User: The target is the group 4 capsule polysaccharide lipoprotein GfcB (YjbF) from Roseobacteraceae: MKFRMIPKLAGALGLVAAVAACSNDPYYNNPFAAGYDVIFGGAGEPTPVTQEQIVQTLTSTDLPTVFLNIPERQSQTLLVRIEQNNGYDTYANAGRQAVIMRNGVIVGTRGFGGDLMSTDAGGVRDLVRGSRTGQATYIQRFLTAEDVTRTVTYRCGVEPDKPVDVSMGLVQGTAREVIAACESADGTPFVNYFVVDGNGDILASRQWLGEELGYVSMHRLRR

The starting nanobody is: EVQLVESGGGLVQPGRSLTLSCAASGFRIGFYVSGWYRQAPGKQRELVAAIEGGITKYADSVKGRFTISRDNAKNSIYLQMNSLRPEDTALYYCALGRPTLGGITPDSFDYWGQGTQVTVSS

In silico complex, binder last:
Amino acid sequence: MKFRMIPKLAGALGLVAAVAACSNDPYYNNPFAAGYDVIFGGAGEPTPVTQEQIVQTLTSTDLPTVFLNIPERQSQTLLVRIEQNNGYDTYANAGRQAVIMRNGVIVGTRGFGGDLMSTDAGGVRDLVRGSRTGQATYIQRFLTAEDVTRTVTYRCGVEPDKPVDVSMGLVQGTAREVIAACESADGTPFVNYFVVDGNGDILASRQWLGEELGYVSMHRLRR
Amino acid sequence: EVQLVESGGGLVQPGRSLTLSCAASGFRIGFYVSGWYRQAPGKQRELVAAIEGGITKYADSVKGRFTISRDNAKNSIYLQMNSLRPEDTALYYCALGRPTLGGITPDSFDYWGQGTQVTVSS
Repeated sequence: MKFRMIPKLAGALGLVAAVAACSNDPYYNNPFAAGYDVIFGGAGEPTPVTQEQIVQTLTSTDLPTVFLNIPERQSQTLLVRIEQNNGYDTYANAGRQAVIMRNGVIVGTRGFGGDLMSTDAGGVRDLVRGSRTGQATYIQRFLTAEDVTRTVTYRCGVEPDKPVDVSMGLVQGTAREVIAACESADGTPFVNYFVVDGNGDILASRQWLGEELGYVSMHRLRR
Repeated sequence: EVQLVESGGGLVQPGRSLTLSCAASGFRIGFYVSGWYRQAPGKQRELVAAIEGGITKYADSVKGRFTISRDNAKNSIYLQMNSLRPEDTALYYCALGRPTLGGITPDSFDYWGQGTQVTVSS
């Protein structure tokens, strides 16, 4: 028998009481919610992207829009799709920072420093989009300070998890959580997290983008 | 069914070390966020250390002294506690949960052990 745990405060944490809302996670419905740094009480919150900024962006353009959070940099930003090319979507802000996606998986970054140069996500992307259990190879490439490519090859296990309802900006619907646990002989093991709808569209994610960027979360605000 | 069994607690003198272990059964820990909590008498339960994949986080009060680790082959989670202080006296719990978009949160942990007592006293 499984109870929905009502967390009662280890330390100064806020109370989450949701007897009836078993499938809702507050982070799905509030992209401004603090990351796990609040649990430890150590790091301050970044200056968040405000609801007013989201509304202003969504009303000023019709372009597909994502919210990006980089806790390691205490940074949040809105990105709009400025380019589609050969199955790759480029999302950028005015600060010349960009995220490159392939079918909703972040496969590269530019302008952040310590960028993820490229990713071969093939079989992992297919398993994630299909909400299927399986294993596949996942390869990340980074450019070192010496302009040498560092390649890290992972073996990932993919597993679908619980259903979830999504309401983020203009994006609403039902979806499912999908988890990819990845290990390598020479890279940091990580767990990637995806929210995937019935069409295989990734609506939100939390992906490991390397040692410099750490985990980065993405939430679609407009498809 | 998921079970978590802690061991390794005890009475130790200040400045000494202990290793806590948590044996998990009924699932593969590689897909979970793992954590160690503690609760001192009359105090709220607090997260001490957490691990997700290979990424670790620690409470400020234990950084540099405690190390969380995980062995997927043994399906076990460990807490190495060095330079123990009387303030570390508490009931220590192992916990597991699935990852979330926000990372490690109070809602991340669905499964809990019974706890193992650590007492640091002269």

Where do they meet?

Advisor: On target strands and neighboring loops. Numbered sequentially, not by an antibody scheme, binder Phe31, Ile55, Pro99 and Leu101 cover largely hydrophobic patches, while binder Glu52 and Arg98 form salt bridges with target Arg206 and Asp161. All structures and outcomes here are computed predictions, not laboratory measurements.

User: What does I104M+D107Y do?

Advisor: Predicted binding is about unchanged, so the starting design stays. The pose shifts: binder position 104 trades packing against target Ile39 for a graze of Arg206, and binder Tyr107 finds no steady partner.

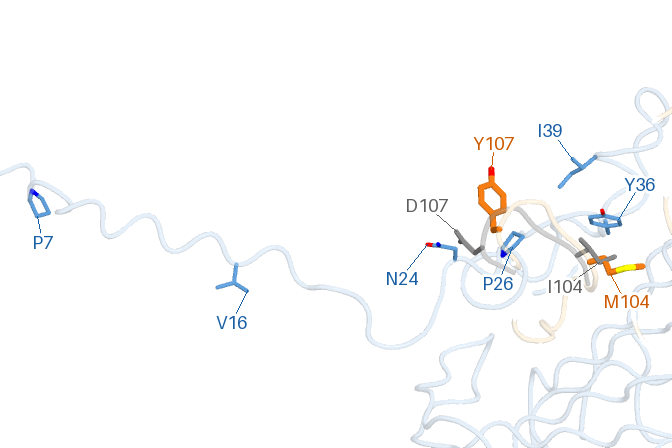
I104M+D107Y near target Pro26, Tyr36 and Ile39, with old side chains gray, new ones orange and target residues blue. These views use one predicted model apiece and draw its polar contacts as dashes; the description keeps to bonds found in a majority of the models.

User: And E52Y+P99Y?

Advisor: Predicted binding is much weaker. Binder Glu52 normally pairs with target Arg206, and binder Pro99 nestles against target Ile179, Val191 and Tyr193. Lost charge or added bulk could be responsible, but the variant cannot be placed reliably.

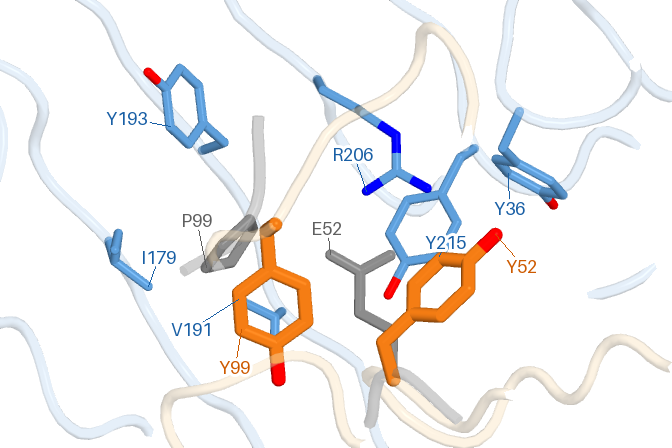
E52Y+P99Y overlaid on the earlier pose, near target Val191, Tyr193 and Arg206.

User: What about G53A+R98W?

Advisor: It is predicted to diminish binding greatly, leaving the pose uncertain. Tryptophan cannot reproduce binder Arg98's salt bridge to target Asp161, and alanine may crowd target Pro189 and Phe190.

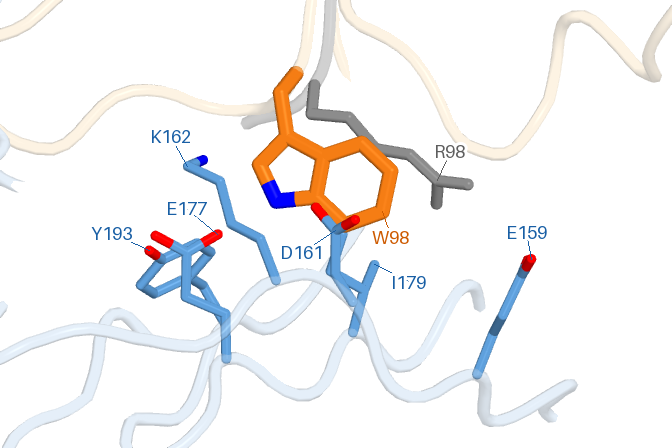
R98W overlaid on the earlier pose, near target Glu159 and Asp161.

User: How does G30E+T100E fare?

Advisor: Predicted binding is stronger, making this the best design so far. Both positions only brush the target, before and after, though binder Glu100 may complement target Arg206's charge. The pose shifts, binder Arg70 gains a salt bridge to target Glu183, and binder Leu101 meets target Phe32, so the benefit may be indirect.

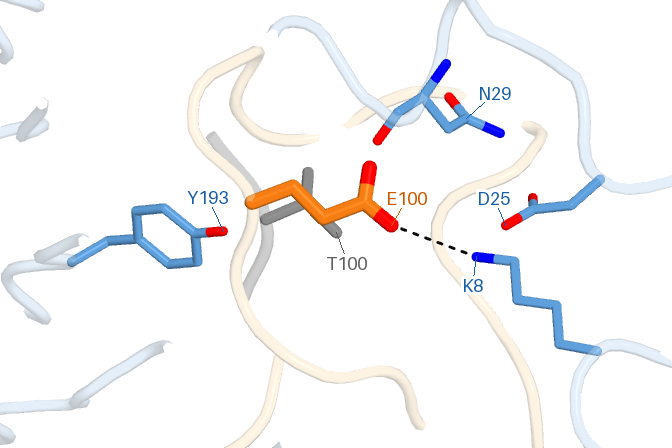
T100E beside target Lys8, Asp25 and Tyr193.

User: What happens with E100L+D110A?

Advisor: Predicted binding is far weaker, with no dependable pose. Binder Glu100 only skims target Tyr193 and Arg206, and binder Asp110 has no steady partner, so contacts explain little. Losing two negative charges might disturb the CDR3 loop.

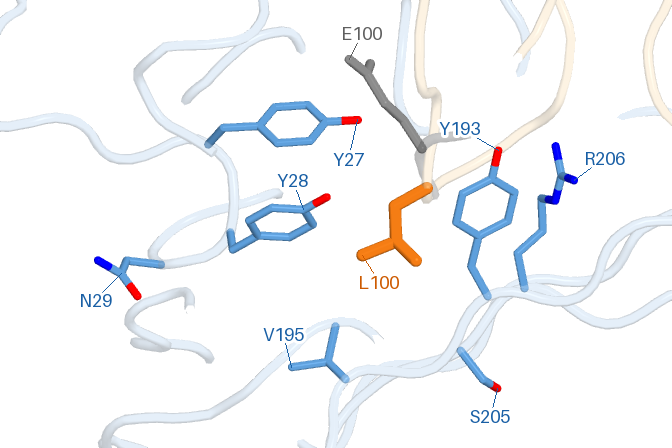
E100L near target Tyr193 and Arg206.

User: And G53A+E100T?

Advisor: This pair is predicted to diminish binding sharply. Binder Ala53 presses against target Pro189 and Phe190, and binder Thr100 touches target Asp25 and makes a backbone hydrogen bond with Arg206. However, the pose shifts, separating binder Arg70 from target Glu183 and binder Leu101 from target Phe32. The local gains apparently fail to compensate.

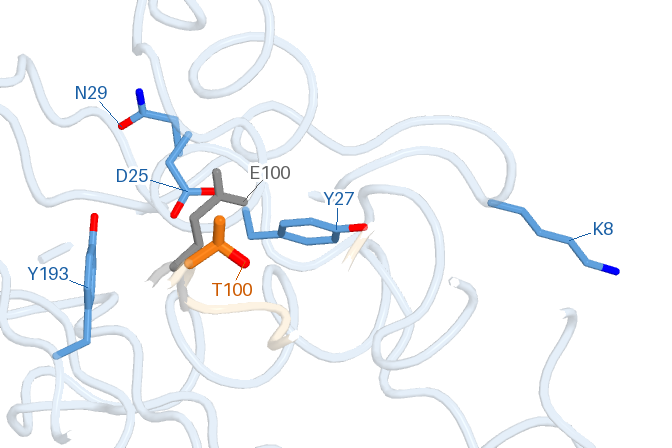
E100T near target Asp25 and Tyr193.

User: What does G102K+D110E do?

Advisor: It is predicted to boost binding, and both mutations carry forward. Where glycine has no steady contact, binder Lys102 lies against target Pro31, Phe32 and Tyr36 and hydrogen-bonds to the backbones of Pro31 and Asp37. Lysine's long hydrocarbon stem and polar tip plausibly suit this loop. Binder Ile104 gains a backbone hydrogen bond with target Asp37, while binder Arg98 loses a salt bridge to target Glu159. Binder position 110 remains unengaged, though its contribution is not isolated.

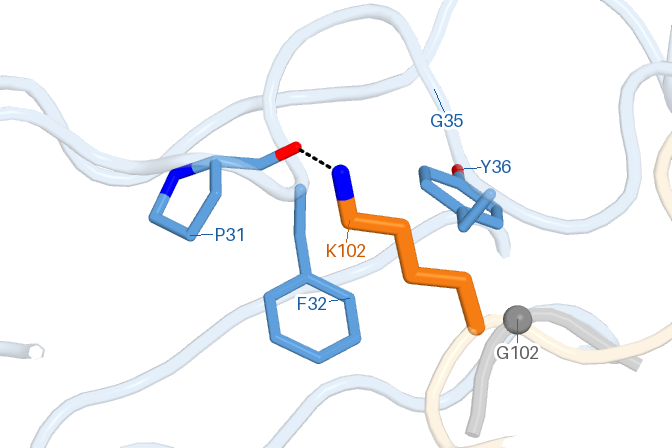
G102K beside target Pro31, Phe32 and Tyr36.

User: How about V33I?

Advisor: Predicted binding is stronger, so this becomes the best design so far. Neither side chain steadily touches the target, suggesting the extra carbon adjusts the binder's own packing. Binder Glu52 exchanges contact with target Val191 for a backbone hydrogen bond with Tyr215, and binder Arg70 loses its salt bridge.

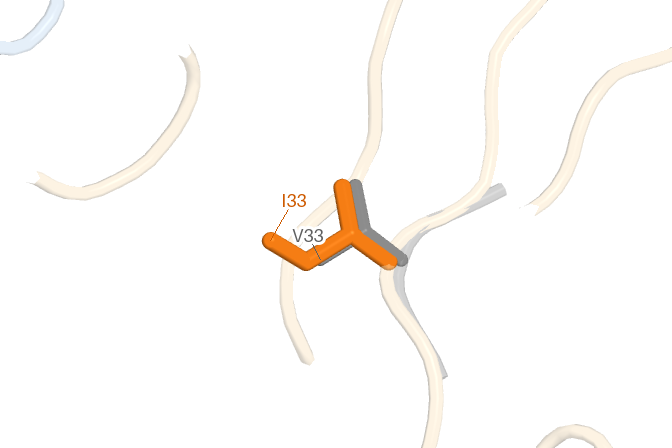
V33I, with no target residue close enough to draw.

User: And F31I+K102G?

Advisor: Predicted binding is much weaker, and no trustworthy pose emerges. Binder Phe31 spans target Gly157, Val158, Glu159, Ile179 and Ala181, a surface isoleucine may cover poorly. Glycine also removes the side chain resting on target Pro31 and Phe32. Either loss could matter.

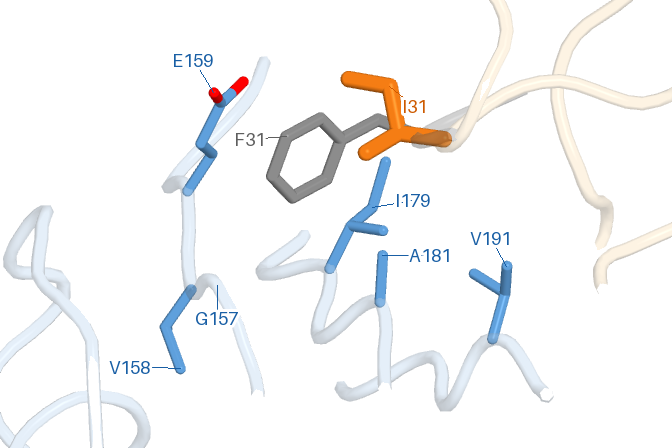
F31I near target Val158, Ile179 and Ala181.

User: What comes of Y58R+G103A?

Advisor: The variant is predicted to diminish binding greatly. The nanobody sits differently, with position 58 leaving target Phe40 for a salt bridge with Asp165. Binder Ala103 lacks glycine's light contacts with target Asp37 and Arg206; the loop may need glycine's flexibility.

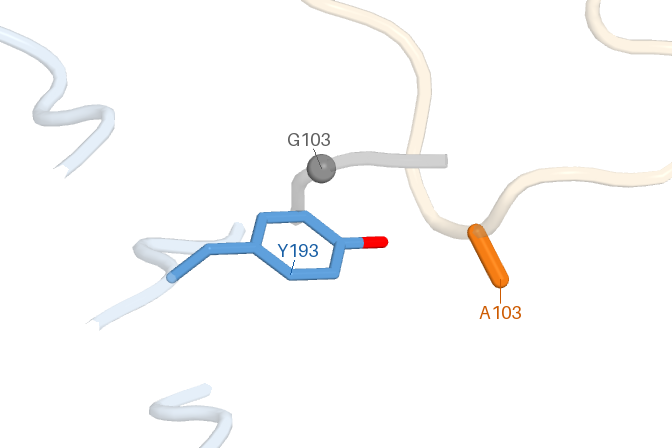
G103A near target Tyr193, with the old binder overlaid on the new pose.

User: What about A59D+K102T?

Advisor: Predicted binding is far weaker. Binder Thr102 still touches target Phe32 but lacks lysine's hydrogen bonds. Binder Asp59 stays against target Phe40, probably a poor neighbor for a negative charge. Binder Pro106 also loses contact with target Ile39.

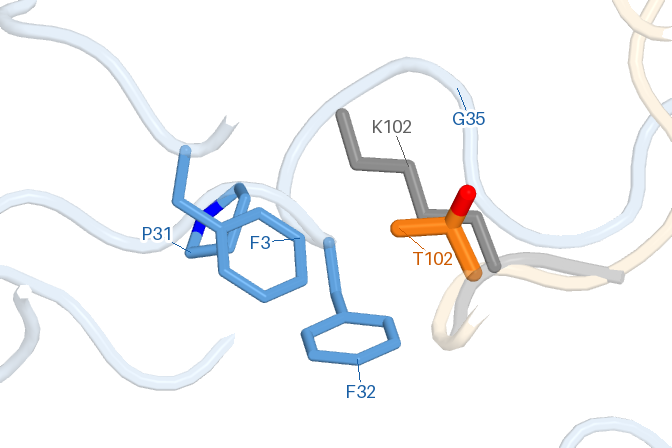
K102T beside target Pro31 and Phe32.

User: And R98W alone?

Advisor: By itself it is predicted to diminish binding severely, with no reliable pose. This suggests that binder Arg98's pairing with target Asp161 matters, or that a rigid, bulky ring fits badly there.

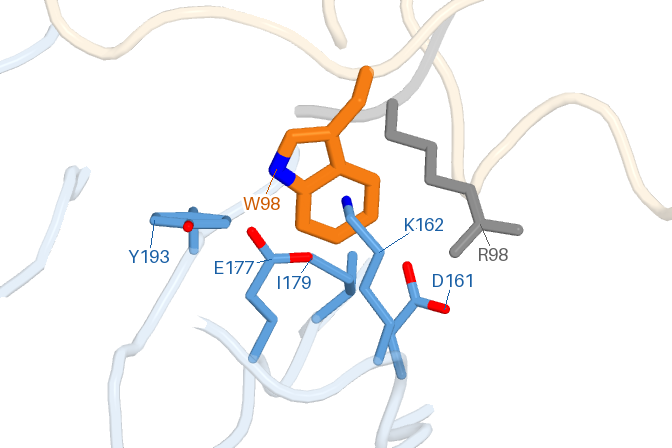
R98W overlaid on the earlier pose, near target Asp161 and Ile179.

User: How does E30K+I104N fare?

Advisor: Predicted binding is much weaker. In a shifted pose, binder Asn104 loses isoleucine's packing against target Ile39 and its backbone hydrogen bond with Asp37, perhaps because a polar amide suits that patch poorly. Binder Lys30 reverses a charge and only grazes target Ala181, where glutamate packs.

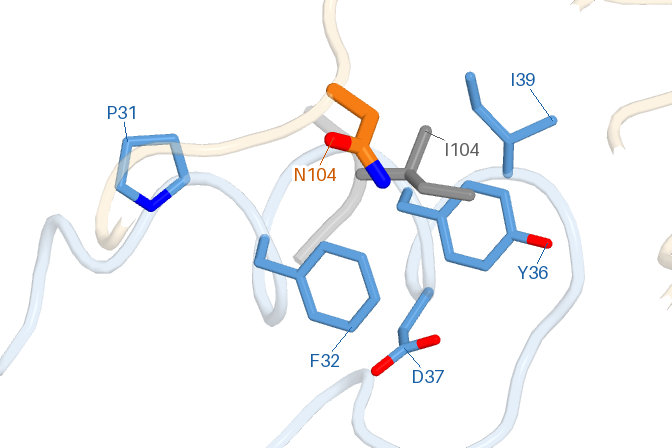
I104N near target Asp37 and Ile39.

User: What does L101D+I104W do?

Advisor: It is predicted to diminish binding greatly. The nanobody adopts another pose, with Asp101 against target Phe190 and binder Trp104 away from target Ile39. Aspartate probably cannot replace leucine among target Phe32, Tyr193 and Ala204, since burying charge is costly, and tryptophan may be too large.

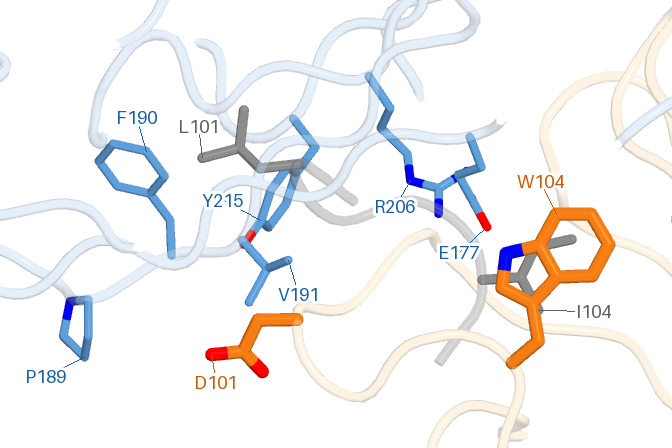
L101D+I104W near target Phe190 and Arg206, with the old binder overlaid on the new pose.

User: And F31Y+I55D?

Advisor: Predicted binding is far weaker, and the pose is unresolved. Binder Ile55 rests on target Thr188, Trp208 and Tyr215, a largely aromatic surface unlikely to welcome aspartate. Tyrosine's hydroxyl may also disrupt the fit at binder position 31.

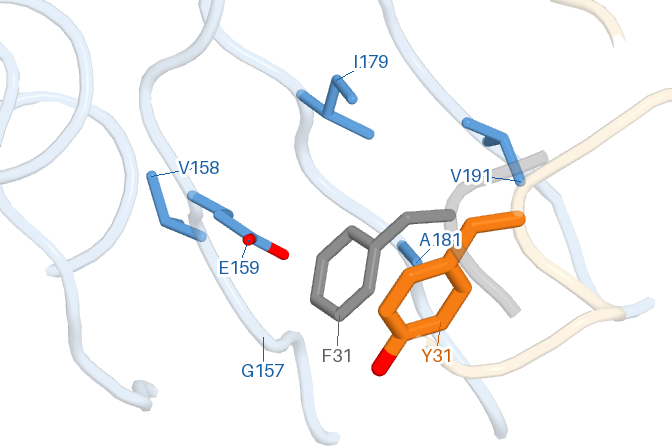
F31Y near target Glu159, Ile179 and Ala181.

User: Which design is best overall?

Advisor: The one carrying G30E+V33I+T100E+G102K+D110E, whose predicted binding is much stronger than the starting nanobody's: EVQLVESGGGLVQPGRSLTLSCAASGFRIEFYISGWYRQAPGKQRELVAAIEGGITKYADSVKGRFTISRDNAKNSIYLQMNSLRPEDTALYYCALGRPELKGITPDSFEYWGQGTQVTVSS

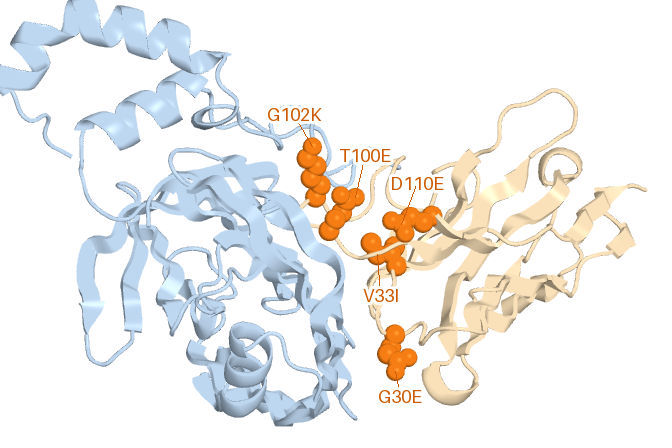
The final complex, with the target pale blue, the binder pale orange and mutated side chains as orange spheres.

User: What does this target want from a binder?

Advisor: The predictions favor hydrophobic coverage of its strands: binder Phe31 and Pro99 around target Ile179, binder Ile55 on target Trp208 and Tyr215, and binder Leu101 by target Tyr193. Complementary charges accompany this, with binder Glu52 at target Arg206 and binder Arg98 at target Asp161.

Along the target loop from Pro31 to Phe40, they favor binder Lys102's reach and hydrogen bonding, plus nonpolar binder Leu47, Ala59, Ile104 and Pro106. Binder Ile33 appears to help indirectly.

They disfavor tryptophan at binder position 98. Less certainly, because those mutations come in pairs, they also disfavor aspartate against hydrophobic patches, shortening binder Lys102, removing binder Glu100's charge, and enlarging binder Gly53, Pro99 or Gly103.